Interviewer: The starting design is an antibody Fv against a Campylobacter CoA-binding domain protein, with each chain numbered sequentially.

Target: MQNVIDTILKTAKNIAVVGLSPDCAKSSFQVAQFLQNEGFKIYPIYPKENEILGEKVYRNLGEIKDKIDLVLMFRKGEVANELLPLLIEKKIPNFWLQLEIFNDEVKEKCKNLDINFIQNKCIMIEYQNRKNNARA

Starting design: VH: QVQLQESGAGLVKPSETLSLTCGVAGGSIRDGEWSWIRQPPGKGLEWIGEIFISGFTNYNPSLKSRVTISVDTSKSQFSLKLSSVTAADTAVYYCARILPAFGDSKSLAYWGQGTLVTVSS VL: DIQMTQSPSILSASVGDRVTITCRASQSIDNELAWYQQKPGKAPTLVIYDATDLASGVPSRFSGTESGTEFTLTISSLQPDDFATYYCQQHYRGRYTFGQGTKLEIK

Folding the sequences together gives this model.
């Protein structure tokens, strides 16, 4: 069995974070900060603010000119339908919906699009689990 | 279904530390964000603080100097310590789970039954 | 701090009535407001989150609105089970404050 999560966490560097709140009391902020501290480059996507976690804030995925390896989403599941065309256009290989976020329609579409789709998992927990196992 | 149960001493002397534990069942404590709320008898609700899956804590500014919230994952528990109590700290204390985050919601979806703590000499 | 002013403090109504409870924030809080129902001797239960969204299992006769800094909870046709105390709560930028409560009593 291919372990897609292991591949994503080993190879991704540039992460666009959709719904990255500037509010440090939100899980999106805490998870994004964790990833940044682990060496990932964070591209915040949020409708307000000019800077979050020391990074330029983009209003949508299409504005980012740098290569993006992973889209990490902290929005309601239906937002994934709006993002998928942009992932296809920009050839982004990985799409991750955070804990408690689901979109089974997009999941089915991604099977035919060479896009790795993860939902209902916390990237921070998955990263920590893999890092602990590698140290054993 | 997540189930929450407060426990601890129901009587605390003035100037001492109030200490409560919330047991978490029916779900993983690592998959949640947890909060403490209190309600003085016959009065309204007051938020005390929260603890995140990351270990980050956020406290009510009016109580911050006296509050510690912590998690013990091995016991599936999170706890509240409130130091230097007075009669004004007499209340029903609730533990709660924050609604699982999608988007920006921080609503308190699941509550324990509450436990009365009386501060009395 | 953000103050939440809830009105009225007490509301007397009959079964079948349409009732509205108001909560006003001292500043903008976006949609970061919840409504809770509390019956005597019980813990609060979530009714509305994100100002307008119904919590799971809550009857459709409950609704929430927002307009600027004013938020309302409306019960379209009051049922016997709806007599309780209602609290609003904001959670804007890591601060949590409750309104003072509205006791909804049988007339």
């Amino acid at each position: 069995m291919q372990n897609v999560i292991d591949t994503i966490l080993k190879t991704a560097k540039n992460i666009a974070v959709v719904g990255l709140s500037p509010d440090c009391a939100k899980s999106s902020f805490q998870v994004a900060q964790f990833l940044q501290n682990e060496g990932f480059k964070i591209y915040p996507i949020y409708p307000k603010e000019n800077e979050i976690l020391g990074e330029k804030v983009y209003r949508n995925l299409g504005e980012i000119k740098d290569k993006i390896d992973l889209v990490l989403m902290f929005r309601k599941g239906e937002v994934a339908n709006e993002l998928l065309p942009l992932l296809i256009e920009k050839k982004i290989p990985n799409f991750w919906l955070q804990l408690e976020i689901f979109n089974d329609e997009v999941k089915e579409k991604c099977k035919n699009l060479d896009i790795n789709f993860i939902q209902n998992k916390c990237i921070m927990i998955e990263y920590q689990n893999r890092k602990n196992n590698a140290r054993a | 279904q997540v189930q929450l149960q407060e426990s601890g001493a129901g009587l605390v002397k003035p100037s001492e530390t109030l200490s409560l534990t919330c047991g978490v069942a029916g779900g993983s404590i690592r998959d949640g964000e947890w909060s403490w709320i209190r309600q003085p008898p016959g009065k309204g609700l007051e938020w005390i603080g929260e603890i995140f899956i990351s270990g980050f804590t956020n406290y009510n500014p009016s109580l911050k100097s006296r509050v510690t919230i912590s998690v013990d994952t091995s016991k599936s528990q999170f706890s509240l310590k409130l130091s230097s109590v007075t009669a004004a700290d007499t209340a029903v204390y609730y533990c709660a789970r924050i609604l699982p985050a999608f988007g920006d919601s921080k609503s308190l979806a699941y509550w324990g039954q509450g436990t009365l703590v009386t501060v009395s000499s | 701090d953000i103050q939440m002013t809830q009105s009225p403090s007490i509301l007397s109504a009959s079964v079948g009535d349409r009732v509205t409870i108001t909560c006003r924030a001292s500043q903008s809080i976006d949609n970061e407001l919840a409504w809770y129902q509390q019956k005597p001797g019980k813990a609060p239960t979530l009714v509305i989150y994100d100002a307008t969204d119904l919590a799971s299992g809550v009857p459709s006769r409950f609704s929430g609105t927002e307009s600027g800094t004013e938020f309302t909870l409306t019960i379209s046709s009051l049922q016997p089970d709806d007599f309780a105390t209602y609290y609003c709560q904001q959670h804007y930028r890591g601060r949590y404050t409750f309104g003072q409560g509205t006791k909804l009593e049988i007339k």

How does it sit?

Designer: All structures and outcomes here are a model's predictions, not measurements, and real binding may differ. VH F52, F56, D104 and K106 gather around the target's C24 to Q30 stretch, while VH I53 rests on target I125. VL D30, E32 and D53 form salt bridges with target K48, K26 and K76, respectively.

Interviewer: The opening round makes VH D31R and E33D in CDR-H1, and S54T in CDR-H2. What happens?

Designer: They are predicted to be tolerated, with no clear gain, so the start remains the incumbent. Glancing contacts become firmer: R31 lies against target L99, D33 hydrogen-bonds to target S27, and T54 bonds to target Q30 and meets M124. The contacts don't explain why this brings no benefit.

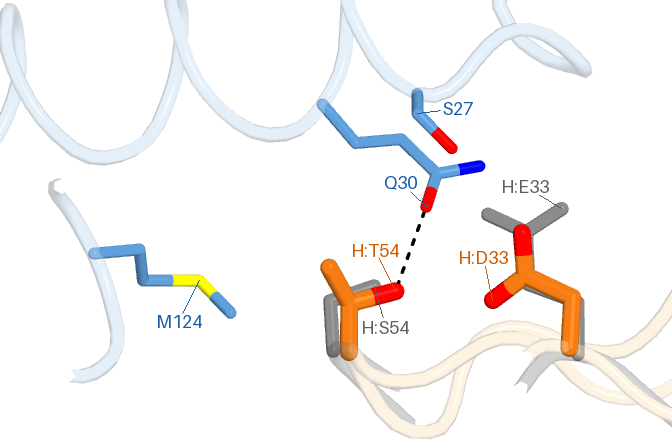
VH S54T and E33D near target S27, Q30 and M124, with old side chains gray, new ones orange and target residues blue. Only one of the repeated predictions is pictured each time, with dashes for its possible hydrogen bonds; the description keeps to bonds found in a majority of the models.

Interviewer: What about VH F56K and A101H with VL E32W?

Designer: That set is predicted to be harmful and is dropped. K56 loses the phenylalanine's contact with target C24 and Q30, and H101 finds no stable partner. W32 removes a like charge near target D23 but sacrifices the salt bridge to K26. These losses may outweigh gains elsewhere.

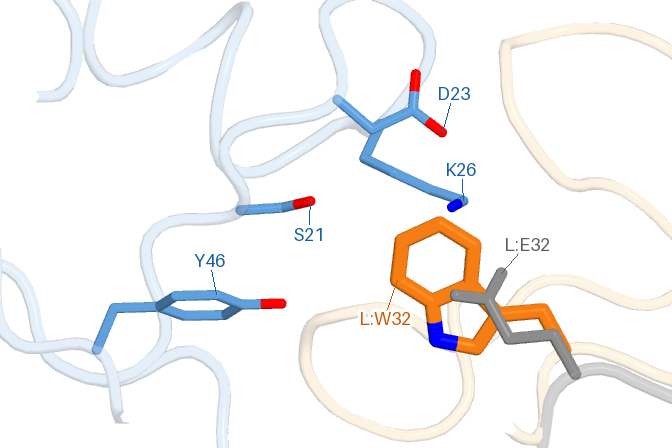
VL E32W beside target D23 and K26.

Interviewer: And VH F102W and D104F, in CDR-H3?

Designer: The variant is predicted to bind far more weakly and is discarded. Previously F102 leaned on target K76, and D104 on target K26. No reliable pose emerges, so I can only suggest that the larger rings fit poorly, or that the lysine favors an acidic neighbor.

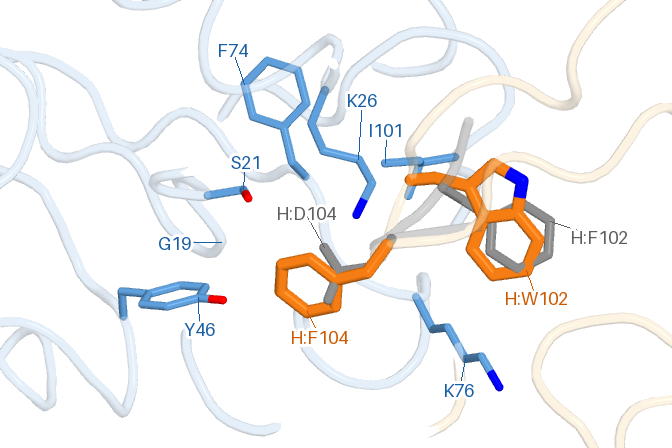
VH D104F and F102W among target residues including K26, F74 and K76.

Interviewer: How do VH S54Y and D104Y fare with VL D53Y?

Designer: They are predicted to be very damaging, and the incumbent stays. The binder cannot be placed with confidence. Tyrosines replace the acids facing target K26 and K76, plausibly spoiling the charge match, while Y54 adds bulk where serine only brushed target Q30 and M124.

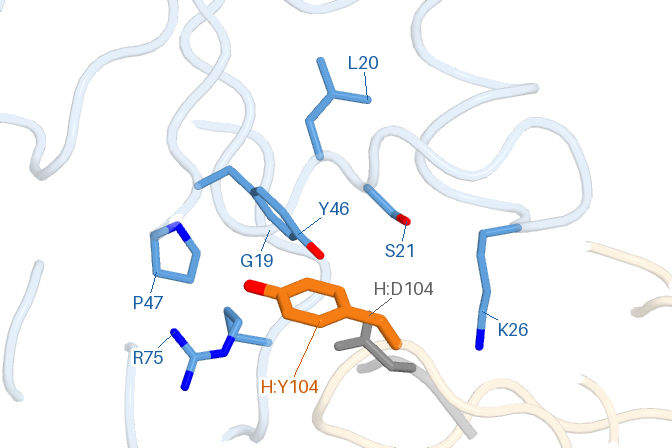
VH D104Y with target S21, K26 and Y46.

Interviewer: Next is VH F56I with VL D30R.

Designer: Much weaker binding is predicted, so neither is kept. The ring against target C24 and Q30 disappears, and the acid paired with target K48 turns positive. Repulsion is a reasonable guess, though the new pose is uncertain.

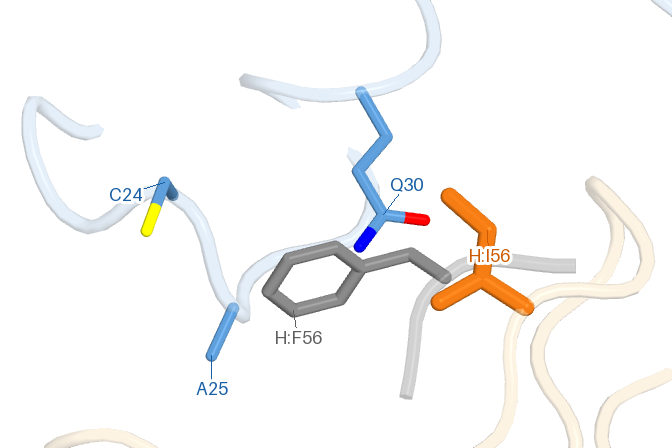
VH F56I near target C24, A25 and Q30.

Interviewer: What do VH I53L and P100H do?

Designer: The pair is predicted to be advantageous and gives a new incumbent. L53 keeps target I125 and also reaches C122, perhaps because leucine branches farther from the backbone. Where proline grazed target E100, H100 makes a backbone hydrogen bond. VH E33 also gains a bond to target S27. Neither replacement can take sole credit.

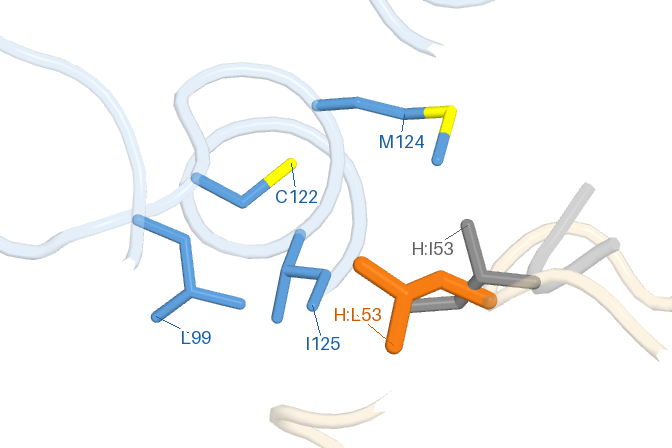
VH I53L among target L99, C122, M124 and I125.

Interviewer: On that design, what about VH F56R, F102Y and S107A?

Designer: This version is predicted to bind more tightly, and all three carry forward. F102 has no consistent contact in the previous incumbent, whereas Y102 settles against target K76. That may offset position 56, where a ring against target Q30 becomes an arginine only skimming Q30 and Q33. Position 107 has no lasting contact either way.

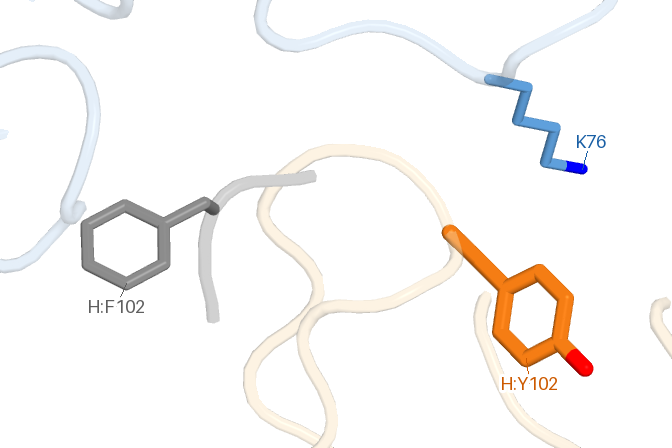
VH F102Y beside target K76, with the old binder laid onto the new pose.

Interviewer: This round brings VH E33I, D104L and K106V.

Designer: Together they are predicted to be very harmful and are left out. The incumbent's E33 hydrogen-bonds to target S27, its D104 to target S27 and S28, and its K106 to the target's A25 backbone. Hydrocarbon side chains cannot make those bonds, which may be why no dependable pose appears.

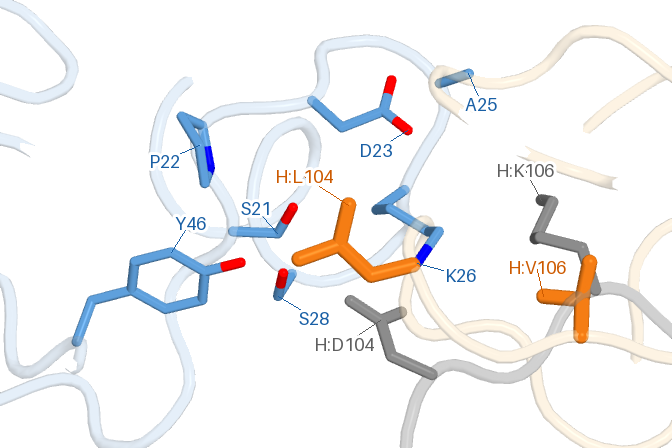
VH D104L and K106V laid onto the earlier design's pose, near target A25, K26 and S28.

Interviewer: And VH E33K and S54D with VL D53P?

Designer: These are predicted to be damaging, so the incumbent holds. K33 trades target S27 for bonds to A25 and Q30. D54 stays against target M124 but loses serine's bond to Q30, and P53 gives up the salt bridge to target K76. CDR-H3 also loses hydrogen bonds, so the new contacts apparently fall short.

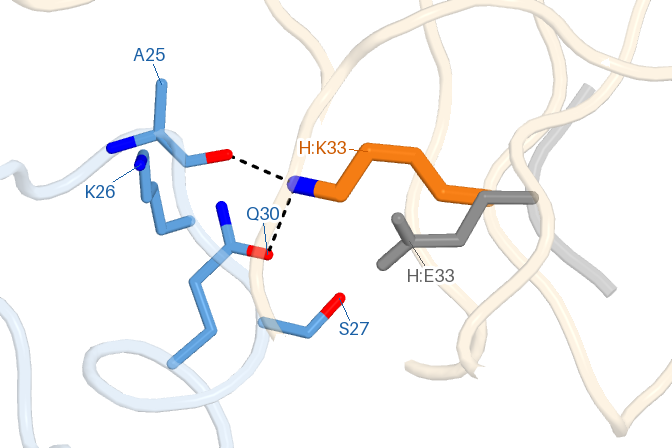
VH E33K with target A25, K26, S27 and Q30.

Interviewer: What follows from VH L53N and A101R with VL G94I?

Designer: The design is predicted to bind much more weakly and is set aside. L53, which by now rests on target L99, becomes a polar residue with only faint contacts in that hydrophobic patch. R101 loses alanine's backbone bond to target E100, and position 94 stays peripheral. Bonds to target S27 and S28 are lost too, suggesting a wider disturbance.

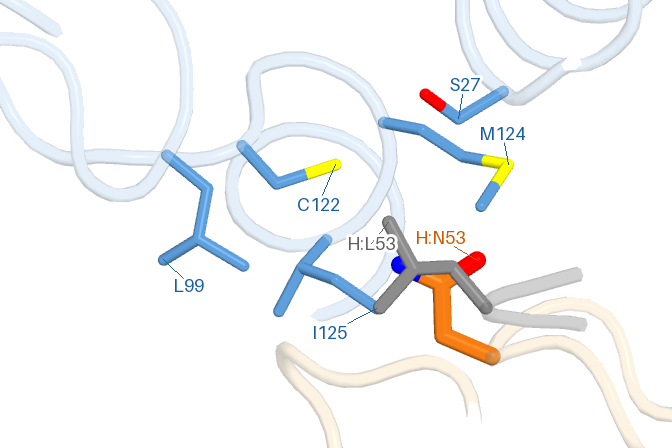
VH L53N near target L99, C122, M124 and I125.

Interviewer: How about VH R30L, F52N and S54Y?

Designer: They are predicted to be strongly damaging, and none is retained. L30 loses arginine's bond to target Q128 and most of its contact with I125. N52 bonds to target Q30 but lacks the ring that covered A25 and Q30. Y54 swaps a bond to target Q30 for one to the V31 backbone, while CDR-H3 loses contacts with target E100.

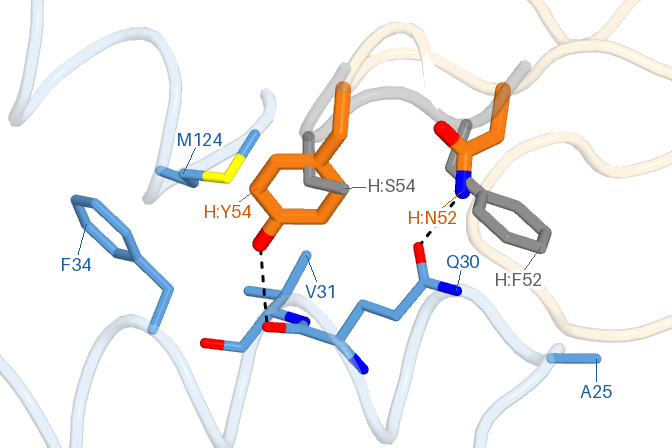
VH S54Y and F52N around target A25, Q30, V31 and M124.

Interviewer: Then VH F52Y and R56S with VL G94R?

Designer: Weaker binding is predicted, leaving the incumbent in place. Y52 preserves the contacts with target A25 and Q30, S56 loses arginine's light touch, and R94 gains contact with target C24. The cost may lie elsewhere, since VH E33 and A101 lose their bonds to target S27 and E100.

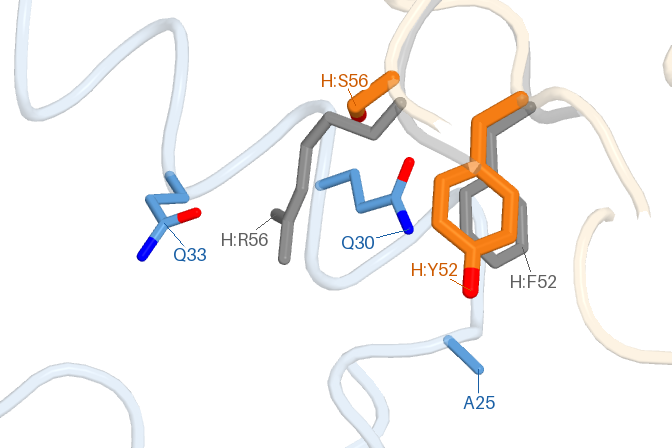
VH F52Y and R56S beside target A25, Q30 and Q33.

Interviewer: What of VH F52D and R97G?

Designer: This pair is predicted to be highly harmful and is rejected. It removes both the ring on target A25 and Q30 and the CDR-H3 salt bridge to target E100. Either loss could matter, and there is no trustworthy pose to inspect.

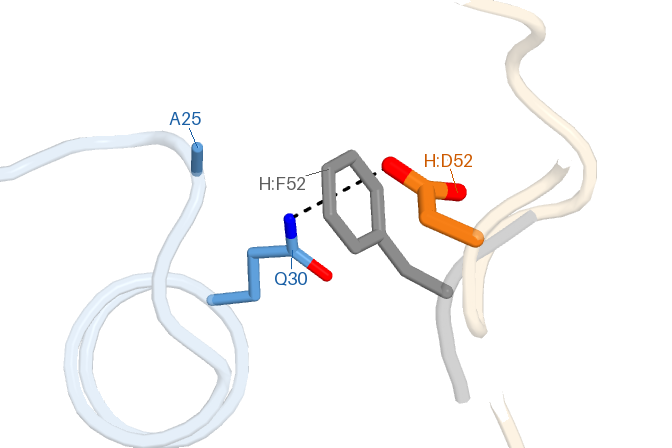
VH F52D near target A25 and Q30.

Interviewer: And VH L53H with VL D53S and R93N?

Designer: Binding is predicted to be far weaker, so the incumbent stands. The pose is unresolved, but histidine is more polar than the leucine on target L99, and the VL replacements remove the charges paired with target K76 and E49.

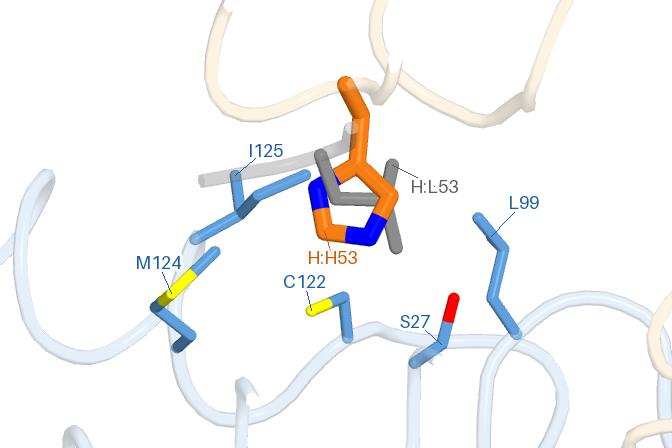
VH L53H among target L99, C122, M124 and I125.

Interviewer: What happens with VH K106N and VL A55H and Y96R?

Designer: The combination is predicted to be helpful and becomes the incumbent. N106 stays against target K26, though lysine's bond to the A25 backbone goes. Removing a positive charge beside K26 may ease repulsion. Neither VL position makes steady target contact before or after, but indirect effects are possible. VH R56 and D104 sit more closely on target Q30 and S28, respectively, while VH E33 loses its bond to target S27.

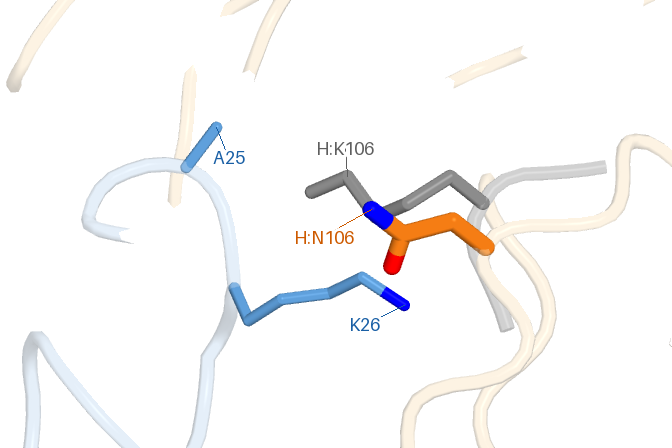
VH K106N beside target A25 and K26.

Interviewer: Which design is best overall?

Designer: That one, which is predicted to bind far more tightly than the start, with a confidently modelled interface. It carries VH I53L, F56R, P100H, F102Y, K106N and S107A, plus VL A55H and Y96R.

Final design: VH: QVQLQESGAGLVKPSETLSLTCGVAGGSIRDGEWSWIRQPPGKGLEWIGEIFLSGRTNYNPSLKSRVTISVDTSKSQFSLKLSSVTAADTAVYYCARILHAYGDSNALAYWGQGTLVTVSS VL: DIQMTQSPSILSASVGDRVTITCRASQSIDNELAWYQQKPGKAPTLVIYDATDLHSGVPSRFSGTESGTEFTLTISSLQPDDFATYYCQQHYRGRRTFGQGTKLEIK

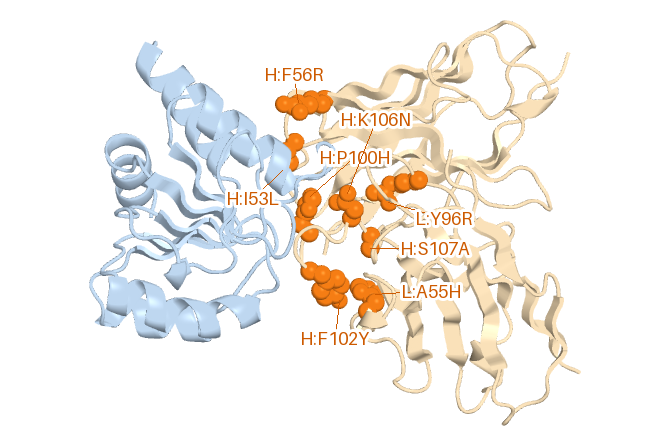
The whole final complex, with the target pale blue, the binder pale orange and side chains that differ from the start as orange spheres.

Interviewer: So what does this target want from a binder?

Designer: The replacements come in groups, so individual preferences are inferences. The predictions favor acids facing the target's lysines: VH D104 and VL E32 at K26, VL D30 at K48, and VL D53 at K76. Neutral VH N106 appears to suit target K26, and the rings of VH Y102 and VL Y49 suit target K76.

They also favor hydrophobic VH L53 on target L99, phenylalanine at VH 52 over target A25 and Q30, and a small hydroxyl side chain at VH 54. VH R97 and the A101 backbone hold target E100, with VH H100 alongside, while VH R30 and R56 reach the target's helices at Q128 and Q33.

They disfavor bulky or hydrophobic replacements for VH D104, small polar ones for VH F52, polar ones for VH L53, and loss of the VL acids.